The starting design is an 82-residue minibinder that lays a strand and a helix against its target, a substrate-binding domain-containing protein from Pseudomonadota.

Target sequence: MKNIKLLGSAMLVSLALFSQSSLAKEYKIGASLLTQQHPFYIDLANAMKEEAKKDNVNLSVSIANQDLNKQLSDVEDFITKKVDAIIVSPVDSKGVQAAIIKADKAGIPVITVDVAAEGVPVVSHVATG

Starting design: SRRRLFINIEPLEREDEEDGRRLYRLRIIFVDEDDDGDVRVAEVDVYVEAGDLSELARPIFSAVFAFLEGPSPVEAVANAAQ

Computed backbone of the complex, before any changes:
Amino acid sequence: MKNIKLLGSAMLVSLALFSQSSLAKEYKIGASLLTQQHPFYIDLANAMKEEAKKDNVNLSVSIANQDLNKQLSDVEDFITKKVDAIIVSPVDSKGVQAAIIKADKAGIPVITVDVAAEGVPVVSHVATG
Amino acid sequence: SRRRLFINIEPLEREDEEDGRRLYRLRIIFVDEDDDGDVRVAEVDVYVEAGDLSELARPIFSAVFAFLEGPSPVEAVANAAQ
């Protein structure tokens, strides 16, 4: 049963055990975030580290600090480490496409997280065919 | 096949902002492309009221784990929208 919509209560304890019946994989996740100076990304990075501890996830967070070349290097490093997934908050949505293509070729899924904030434009757009 | 996840977060204006909490729209988009180039897309909007931006980390990670463990975009979306 993979579609669980409700949590809590003692009756859901046995359902949670069935959800754990698959051997939980320890995930290695690399994250390259747009900027440390934006309050949201600082809060997000801290919360992600806290959640990773609870979930036994090996999370590596790197701050691109609005430097596209640094973000490209971050992604290359994560590919070399053979992480299970890469989370990117793009510095430039067009500029990171080459790194995303490399991750895809290596079989590593990319998750894009983008936040619209006052004075900070939303940089991601989903293209569908 | 290729799988991608996009999470777009947008703070929304609310009429009731007395307690300092904001409403955020998390637009979660799953994209699955097979080897023939056919694309399947599943999209859901999740609305989260939060006073602290760190409160968004849990729904974000829920979507990420559903994406990594889910068998299809539809099931992944259902898992993220709890």
């Amino acid at each position: 049963m993979k579609n669980i919509k409700l949590l809590g209560s003692a009756m859901l304890v046995s359902l949670a055990l069935f959800s754990q019946s698959s051997l939980a994989k320890e995930y290695k996740i690399g994250a390259s975030l747009l900027t440390q100076q934006h309050p949201f990304y600082i809060d997000l990075a801290n919360a992600m580290k806290e959640e990773a501890k609870k979930d036994n996830v090996n999370l590596s967070v790197s701050i691109a600090n609005q430097d596209l070349n640094k973000q490209l290097s971050d992604v290359e490093d994560f590919i070399t480490k053979k992480v299970d997934a890469i989370i990117v908050s793009p510095v430039d949505s067009k500029g990171v496409q080459a790194a995303i293509i490399k991750a895809d070729k290596a079989g590593i899924p990319v998750i894009t997280v983008d936040v619209a904030a006052e004075g900070v434009p939303v940089v991601s757009h989903v293209a569908t065919g | 096949s290729r799988r991608r996840l996009f999470i777009n977060i947008e703070p929304l204006e609310r009429e009731d902002e007395e307690d300092g909490r904001r409403l955020y729209r998390l637009r979660i988009i799953f994209v699955d492309e097979d080897d023939d180039g056919d694309v399947r897309v599943a999209e859901v909007d999740v609305y989260v009221e939060a006073g602290d931006l760190s409160e968004l980390a849990r729904p974000i990670f829920s979507a990420v784990f559903a994406f990594l463990e889910g068998p299809s975009p539809v099931e992944a979306v259902a898992n993220a929208a709890q």

The binder's first strand pairs with a target strand, with backbone hydrogen bonds running from binder Leu5, Ile7 and Ile9 to target Thr112, Asp114 and Ala116. Alongside it, the binder's first helix covers a largely nonpolar surface that includes target Phe40, Leu44, Met48 and Ile111. All structures and binding effects described here are predicted by computation, and none has been measured.

## Design 1: positions 29 and 64

Valine in place of binder Ile29, together with glutamine in place of Val64, gives a large predicted loss. In the starting design, Ile29 rests against target Val126 and Val64 against target Ile111. The edited binder cannot be placed reliably, so its contacts are unknown. A polar amide may be ill suited to the surface around Ile111, and the shorter valine may leave a gap, but the two effects cannot be separated. The starting design remains the current lead.

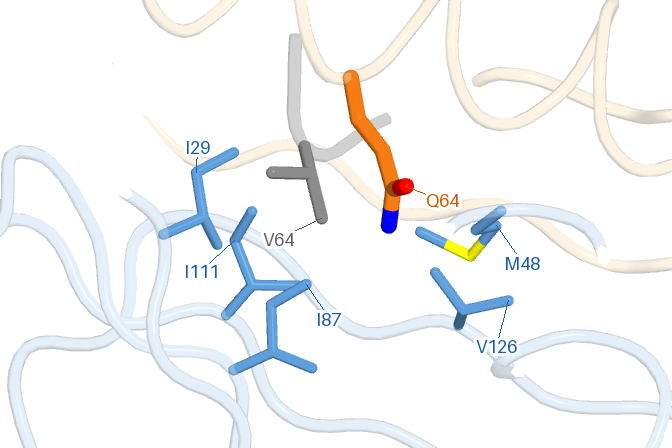
Glutamine (orange) in place of binder Val64 (gray), with target Ile29, Met48, Ile87, Ile111 and Val126 in blue. Throughout, dashed lines are the polar contacts of just the one model drawn; the text counts only contacts that most of the models share.

## Design 2: position 67

Tyrosine in place of binder Phe67 is predicted to be harmful. Phenylalanine lies against target Pro109 and Ile111, whereas tyrosine, in a shifted pose, keeps only Pro109. The added hydroxyl needs water or a hydrogen-bond partner, which may draw the ring away from Ile111. The edit is dropped.

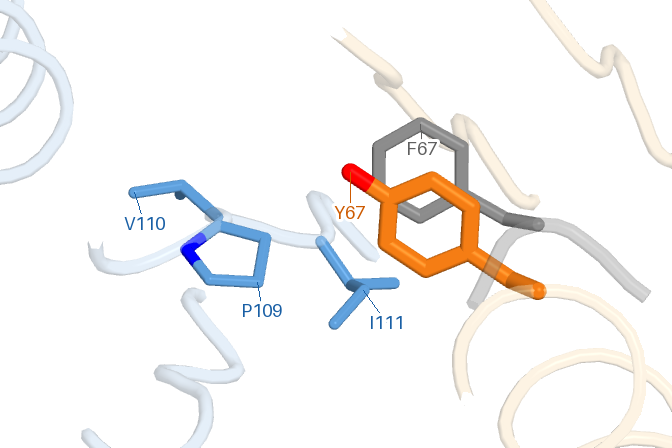
Tyrosine in place of binder Phe67, with target Pro109, Val110 and Ile111.

## Design 3: position 75

Glycine in place of binder Glu75 is predicted to be neutral. The position lies in the second helix, where neither residue holds a lasting contact with the target. Although the pose moves, the lost side chain apparently contributes little to recognition. The current lead stands.

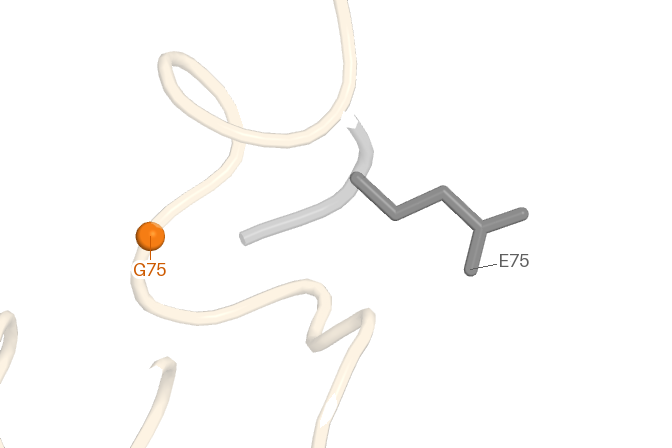
Glycine in place of binder Glu75, with the old binder overlaid on the new pose and no target residue close enough to draw.

## Design 4: position 10

Valine in place of binder Glu10 brings no predicted change and is not kept. Glutamate sits against target Ala116, which valine only grazes. As the binder resettles, its Glu69 meets target Leu23, while its Phe6 and Ile29 leave target Val126. Valine generally suits a strand, but any such advantage yields no net benefit here.

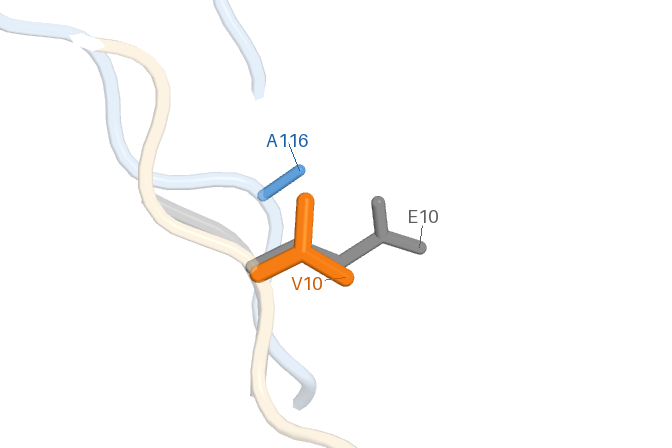
Valine in place of binder Glu10 near target Ala116, with the old binder overlaid on the new pose.

## Design 5: positions 8 and 53

With glutamate in place of Asn8 and alanine in place of Leu53, the design is a better predicted binder. Asn8 only brushes target Asp114, whereas Glu8 forms a hydrogen bond to target His125. Alanine keeps leucine's contacts with target Phe40 and Asp43 and, though smaller, also reaches Leu44.

The pose shifts, bringing binder Arg4 onto target Val110 and binder Leu56 onto target Phe40, while binder Phe6 and Ile29 lose target Val126. A smaller side chain may let the helix settle closer, although this design alone cannot assign the gain to either edit. Both are carried forward in the current lead.

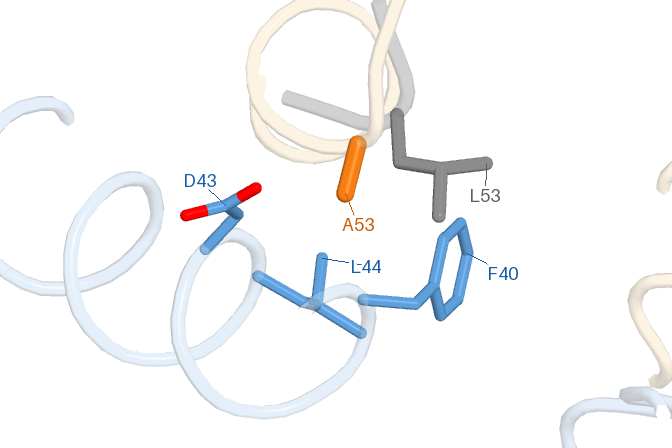
Alanine in place of binder Leu53, with target Phe40, Asp43 and Leu44.

## Design 6: position 70

Tyrosine in place of binder Gly70 is predicted to be beneficial. Neither residue, in the loop after the first helix, engages the target steadily. Elsewhere, binder Arg2 loses a salt bridge to target Asp104, and binder Glu69 stops leaning on target Tyr27. These contacts do not explain the gain, though replacing a flexible glycine might restrain the loop. Tyr70 joins Glu8 and Ala53 in the current lead.

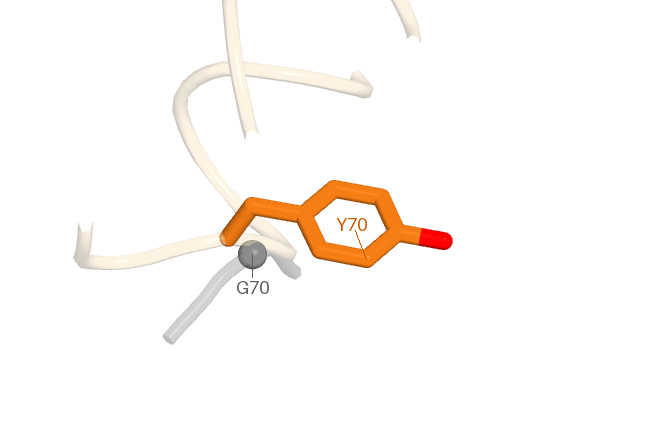
Tyrosine in place of binder Gly70, with no target residue near enough to appear.

## Design 7: positions 54 and 57

Arginine in place of binder Ser54 and valine in place of Ala57 are together predicted to be neutral. Serine skims target Asp43 and Ala47, while arginine rests on Ala47. Valine retains alanine's contacts with target Ala47 and Met48 and adds Glu51. In the shifted pose, however, binder Ile7, Tyr24 and Arg58 part from target Ile111, Phe40 and Glu51, respectively. The added bulk seems to trade some contacts for others, and neither edit is kept.

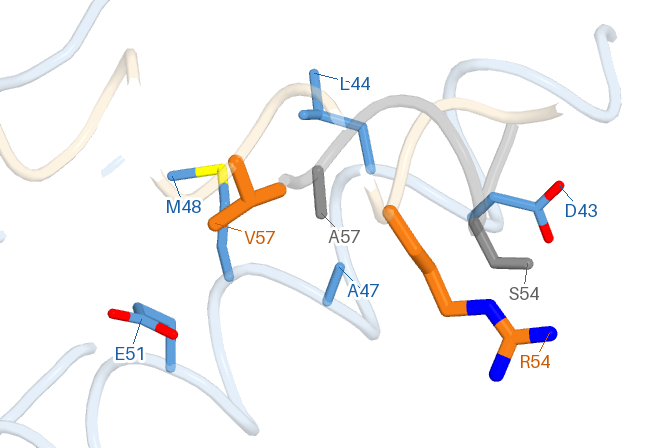
Valine in place of binder Ala57 and arginine in place of Ser54, with target Asp43, Leu44, Ala47, Met48 and Glu51.

## Design 8: position 10

Arginine in place of binder Glu10 produces neither a predicted gain nor a loss. In the current lead, glutamate has only a glancing contact with target Ala116, and arginine finds no regular partner. Indifference to a charge reversal suggests that this side chain lies at the margin of the interface. Glu10 stays.

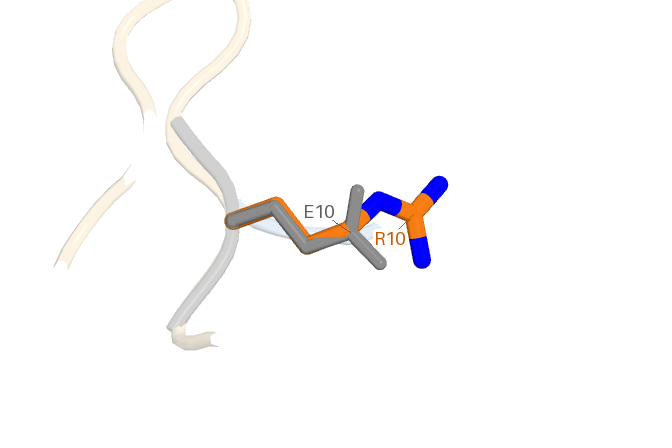
Arginine in place of binder Glu10, with the old binder overlaid on the new pose and no target residue within drawing range.

## Design 9: position 54

On its own, arginine in place of binder Ser54 is predicted to be harmless, with no benefit. Fuller contact with target Ala47 again replaces serine's light touch on Asp43 and Ala47, but the pose moves and binder Ile7 loses target Ile111. Arginine forms no salt bridge with the nearby aspartate, so its charge appears to go unused. The current lead is unchanged.

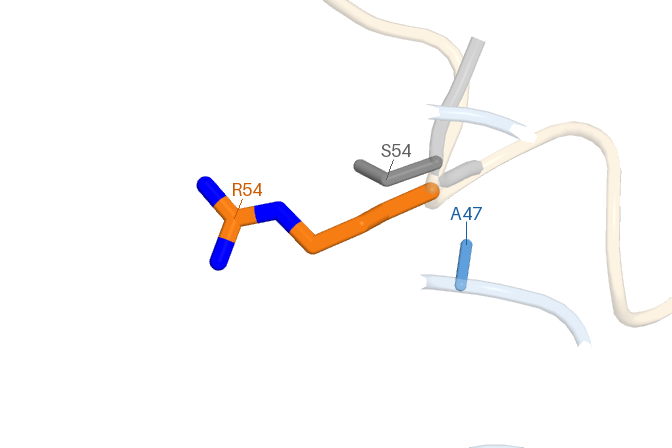
Arginine in place of binder Ser54 beside target Ala47, with the old binder overlaid on the new pose.

## Design 10: positions 5 and 54

Isoleucine in place of Leu5, combined with asparagine in place of Ser54, makes a much poorer predicted binder. The pose shifts, yet isoleucine preserves leucine's backbone hydrogen bonds to target Val110 and Thr112 and its packing against Ile111. Asparagine meets target Ala47 more fully than serine does.

The contacts leave the loss unexplained. Isoleucine branches closer to the backbone and may fit the paired strands less well. Tolerance of arginine at position 54 also casts suspicion on position 5, but does not clear asparagine. Both edits are discarded.

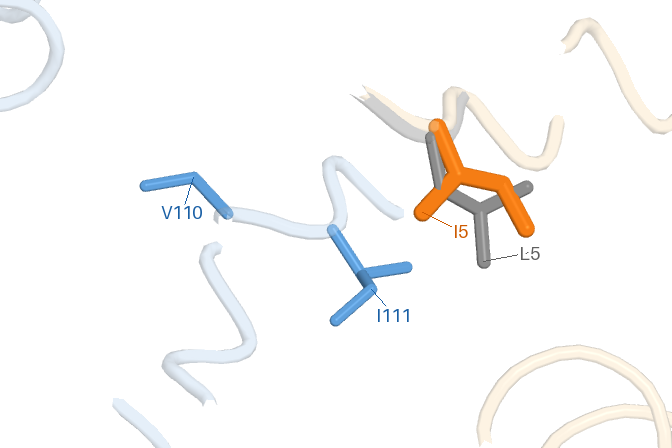
Isoleucine in place of binder Leu5 near target Val110 and Ile111, with the old binder overlaid on the new pose.

## Design 11: position 57

Valine in place of binder Ala57, now alone, is predicted to be neutral. It keeps target Ala47 and Met48 and extends to Glu51, while binder Arg58 loses its contact with that glutamate. One side chain seems simply to take over from its neighbor. The current lead retains alanine.

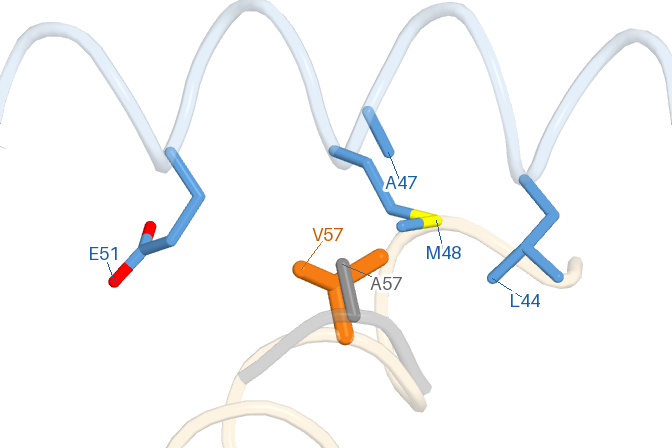
Valine in place of binder Ala57, with target Leu44, Ala47, Met48 and Glu51.

## Design 12: position 67

Leucine in place of binder Phe67 leaves predicted binding about the same and is not adopted. Like phenylalanine, it covers target Pro109 and Ile111, although the pose adjusts and binder Tyr24 leaves target Phe40. Set beside the predicted loss with tyrosine, this suggests that nonpolar contact across the patch matters more than an aromatic ring.

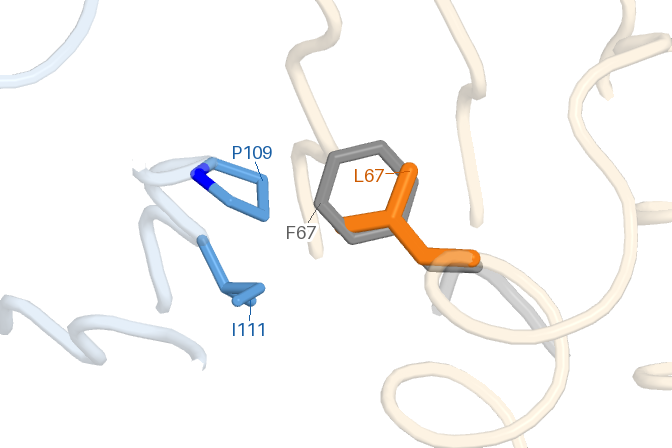
Leucine in place of binder Phe67 near target Pro109 and Ile111, with the old binder overlaid on the new pose.

## Design 13: positions 8 and 22

Lysine in place of binder Glu8 and asparagine in place of Arg22 have no net predicted effect. In the current lead, Glu8 no longer shows its hydrogen bond to target His125 and merely grazes Asp114, as does lysine. Asparagine gives up arginine's salt bridge with target Glu118. That bridge may be worth little, as is common for charges exposed to water, or the edits may offset each other. Neither is kept.

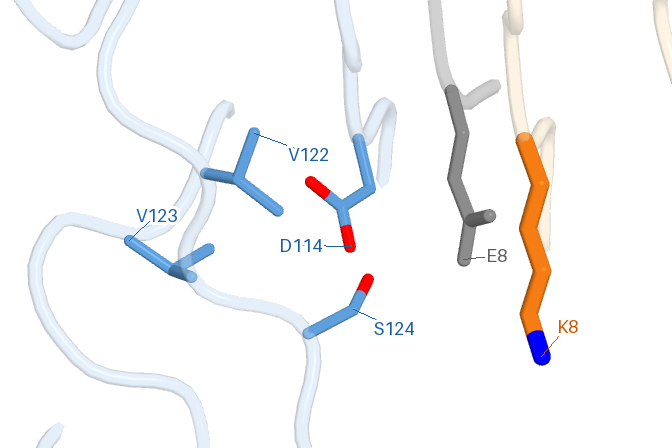
Lysine in place of binder Glu8, with target Asp114, Val122, Val123 and Ser124.

## Design 14: position 8

Asparagine in place of binder Glu8, restoring the original residue, is predicted to be neutral. Glutamate brushes target Asp114, and asparagine lightly touches both Asp114 and His125. Since the reversal costs nothing evident, Ala53 is the likelier source of the predicted gain in design 5, although Tyr70 is now also present. The current lead keeps Glu8.

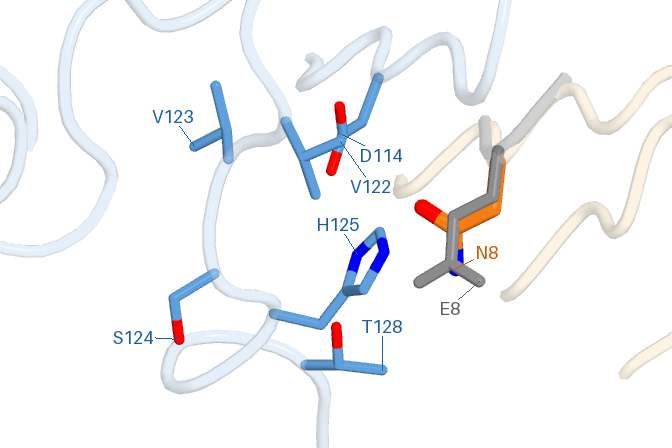
Asparagine in place of binder Glu8, with target residues including Asp114, His125 and Thr128.

## Design 15: positions 2 and 64

With alanine in place of Arg2 and isoleucine in place of Val64, the design is an equivalent predicted binder. Alanine touches target Asp104, as arginine does. Isoleucine holds valine's contact with target Ile111 and adds Ile87, but the pose shifts, separating binder Ile7 from target Ile111 and binder Leu68 from target Ala85. The site appears to accept a slightly larger nonpolar group without rewarding it. Neither edit is carried forward.

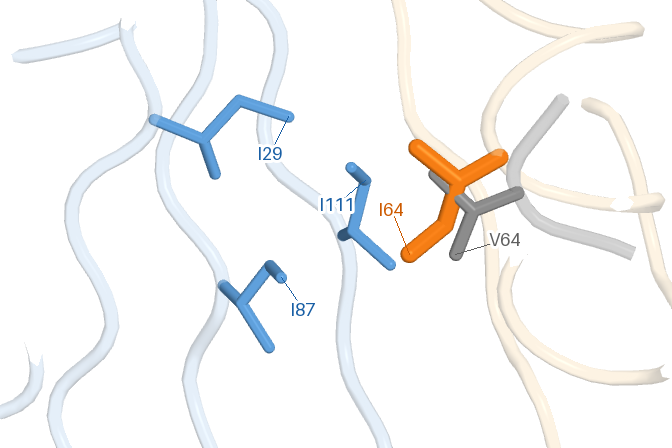
Isoleucine in place of binder Val64, with target Ile29, Ile87 and Ile111.

## Design 16: positions 8 and 57

Alanine in place of binder Glu8, paired with arginine in place of Ala57, is predicted to be neutral. Position 8 still only skims target Asp114. Arg57 keeps target Ala47 and forms a salt bridge with Glu51, but gives up Met48 and approaches the like charge of target Lys54. Binder Ile7 and Leu68 also lose target Ile111 and Ala85, respectively. Repulsion and lost packing plausibly cancel the new bridge, and the current lead stands.

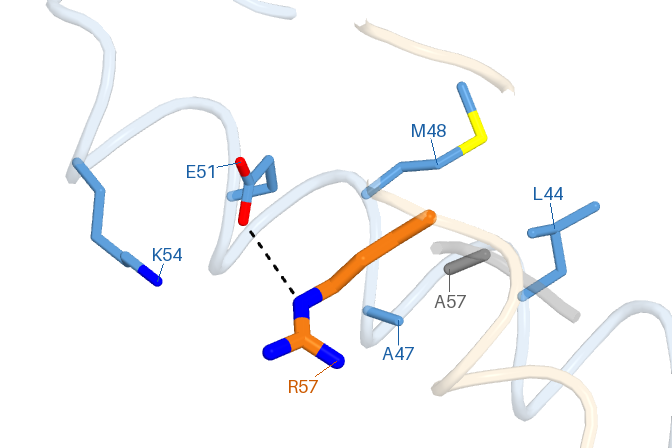
Arginine in place of binder Ala57, with target Leu44, Ala47, Met48, Glu51 and Lys54.

## The resulting design and what the target favors

The best predicted binder overall is design 6, which improves on the start and has a confidently modelled interface. It carries glutamate in place of Asn8, alanine in place of Leu53 and tyrosine in place of Gly70.

Final sequence: SRRRLFIEIEPLEREDEEDGRRLYRLRIIFVDEDDDGDVRVAEVDVYVEAGDASELARPIFSAVFAFLEYPSPVEAVANAAQ

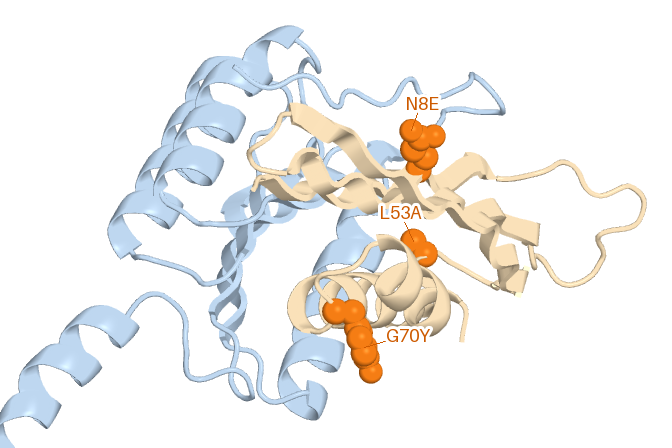
The final complex, with the target in pale blue, the binder in pale orange and the side chains that differ from the start as orange spheres.

The predictions favor a paired strand beside a helix with a nonpolar face. On the strand, binder Leu5, Ile7 and Ile9 supply backbone hydrogen bonds and cover target Ile111, Val113 and Val115. On the helix, binder Leu56, Ile60, Phe61, Phe65 and Leu68 cover target Phe40, Leu44, Met48, Val57 and Tyr27, respectively, though no edit tests these helix positions.

Among the edited positions, the predictions favor a small side chain at 53, valine or isoleucine at 64, phenylalanine or leucine at 67, and tyrosine over glycine at 70. Binder positions 8 and 10 accept varied chemistry, while extra bulk or positive charge at 54 and 57 brings no predicted gain. The predictions argue against tyrosine at 67, and strongly against two combinations whose members remain untested alone: valine at 29 with glutamine at 64, and isoleucine at 5 with asparagine at 54. Each of these predicted losses involves a side chain facing target Ile111, which suggests that a well-fitted, nonpolar cover for that residue is the feature most worth preserving.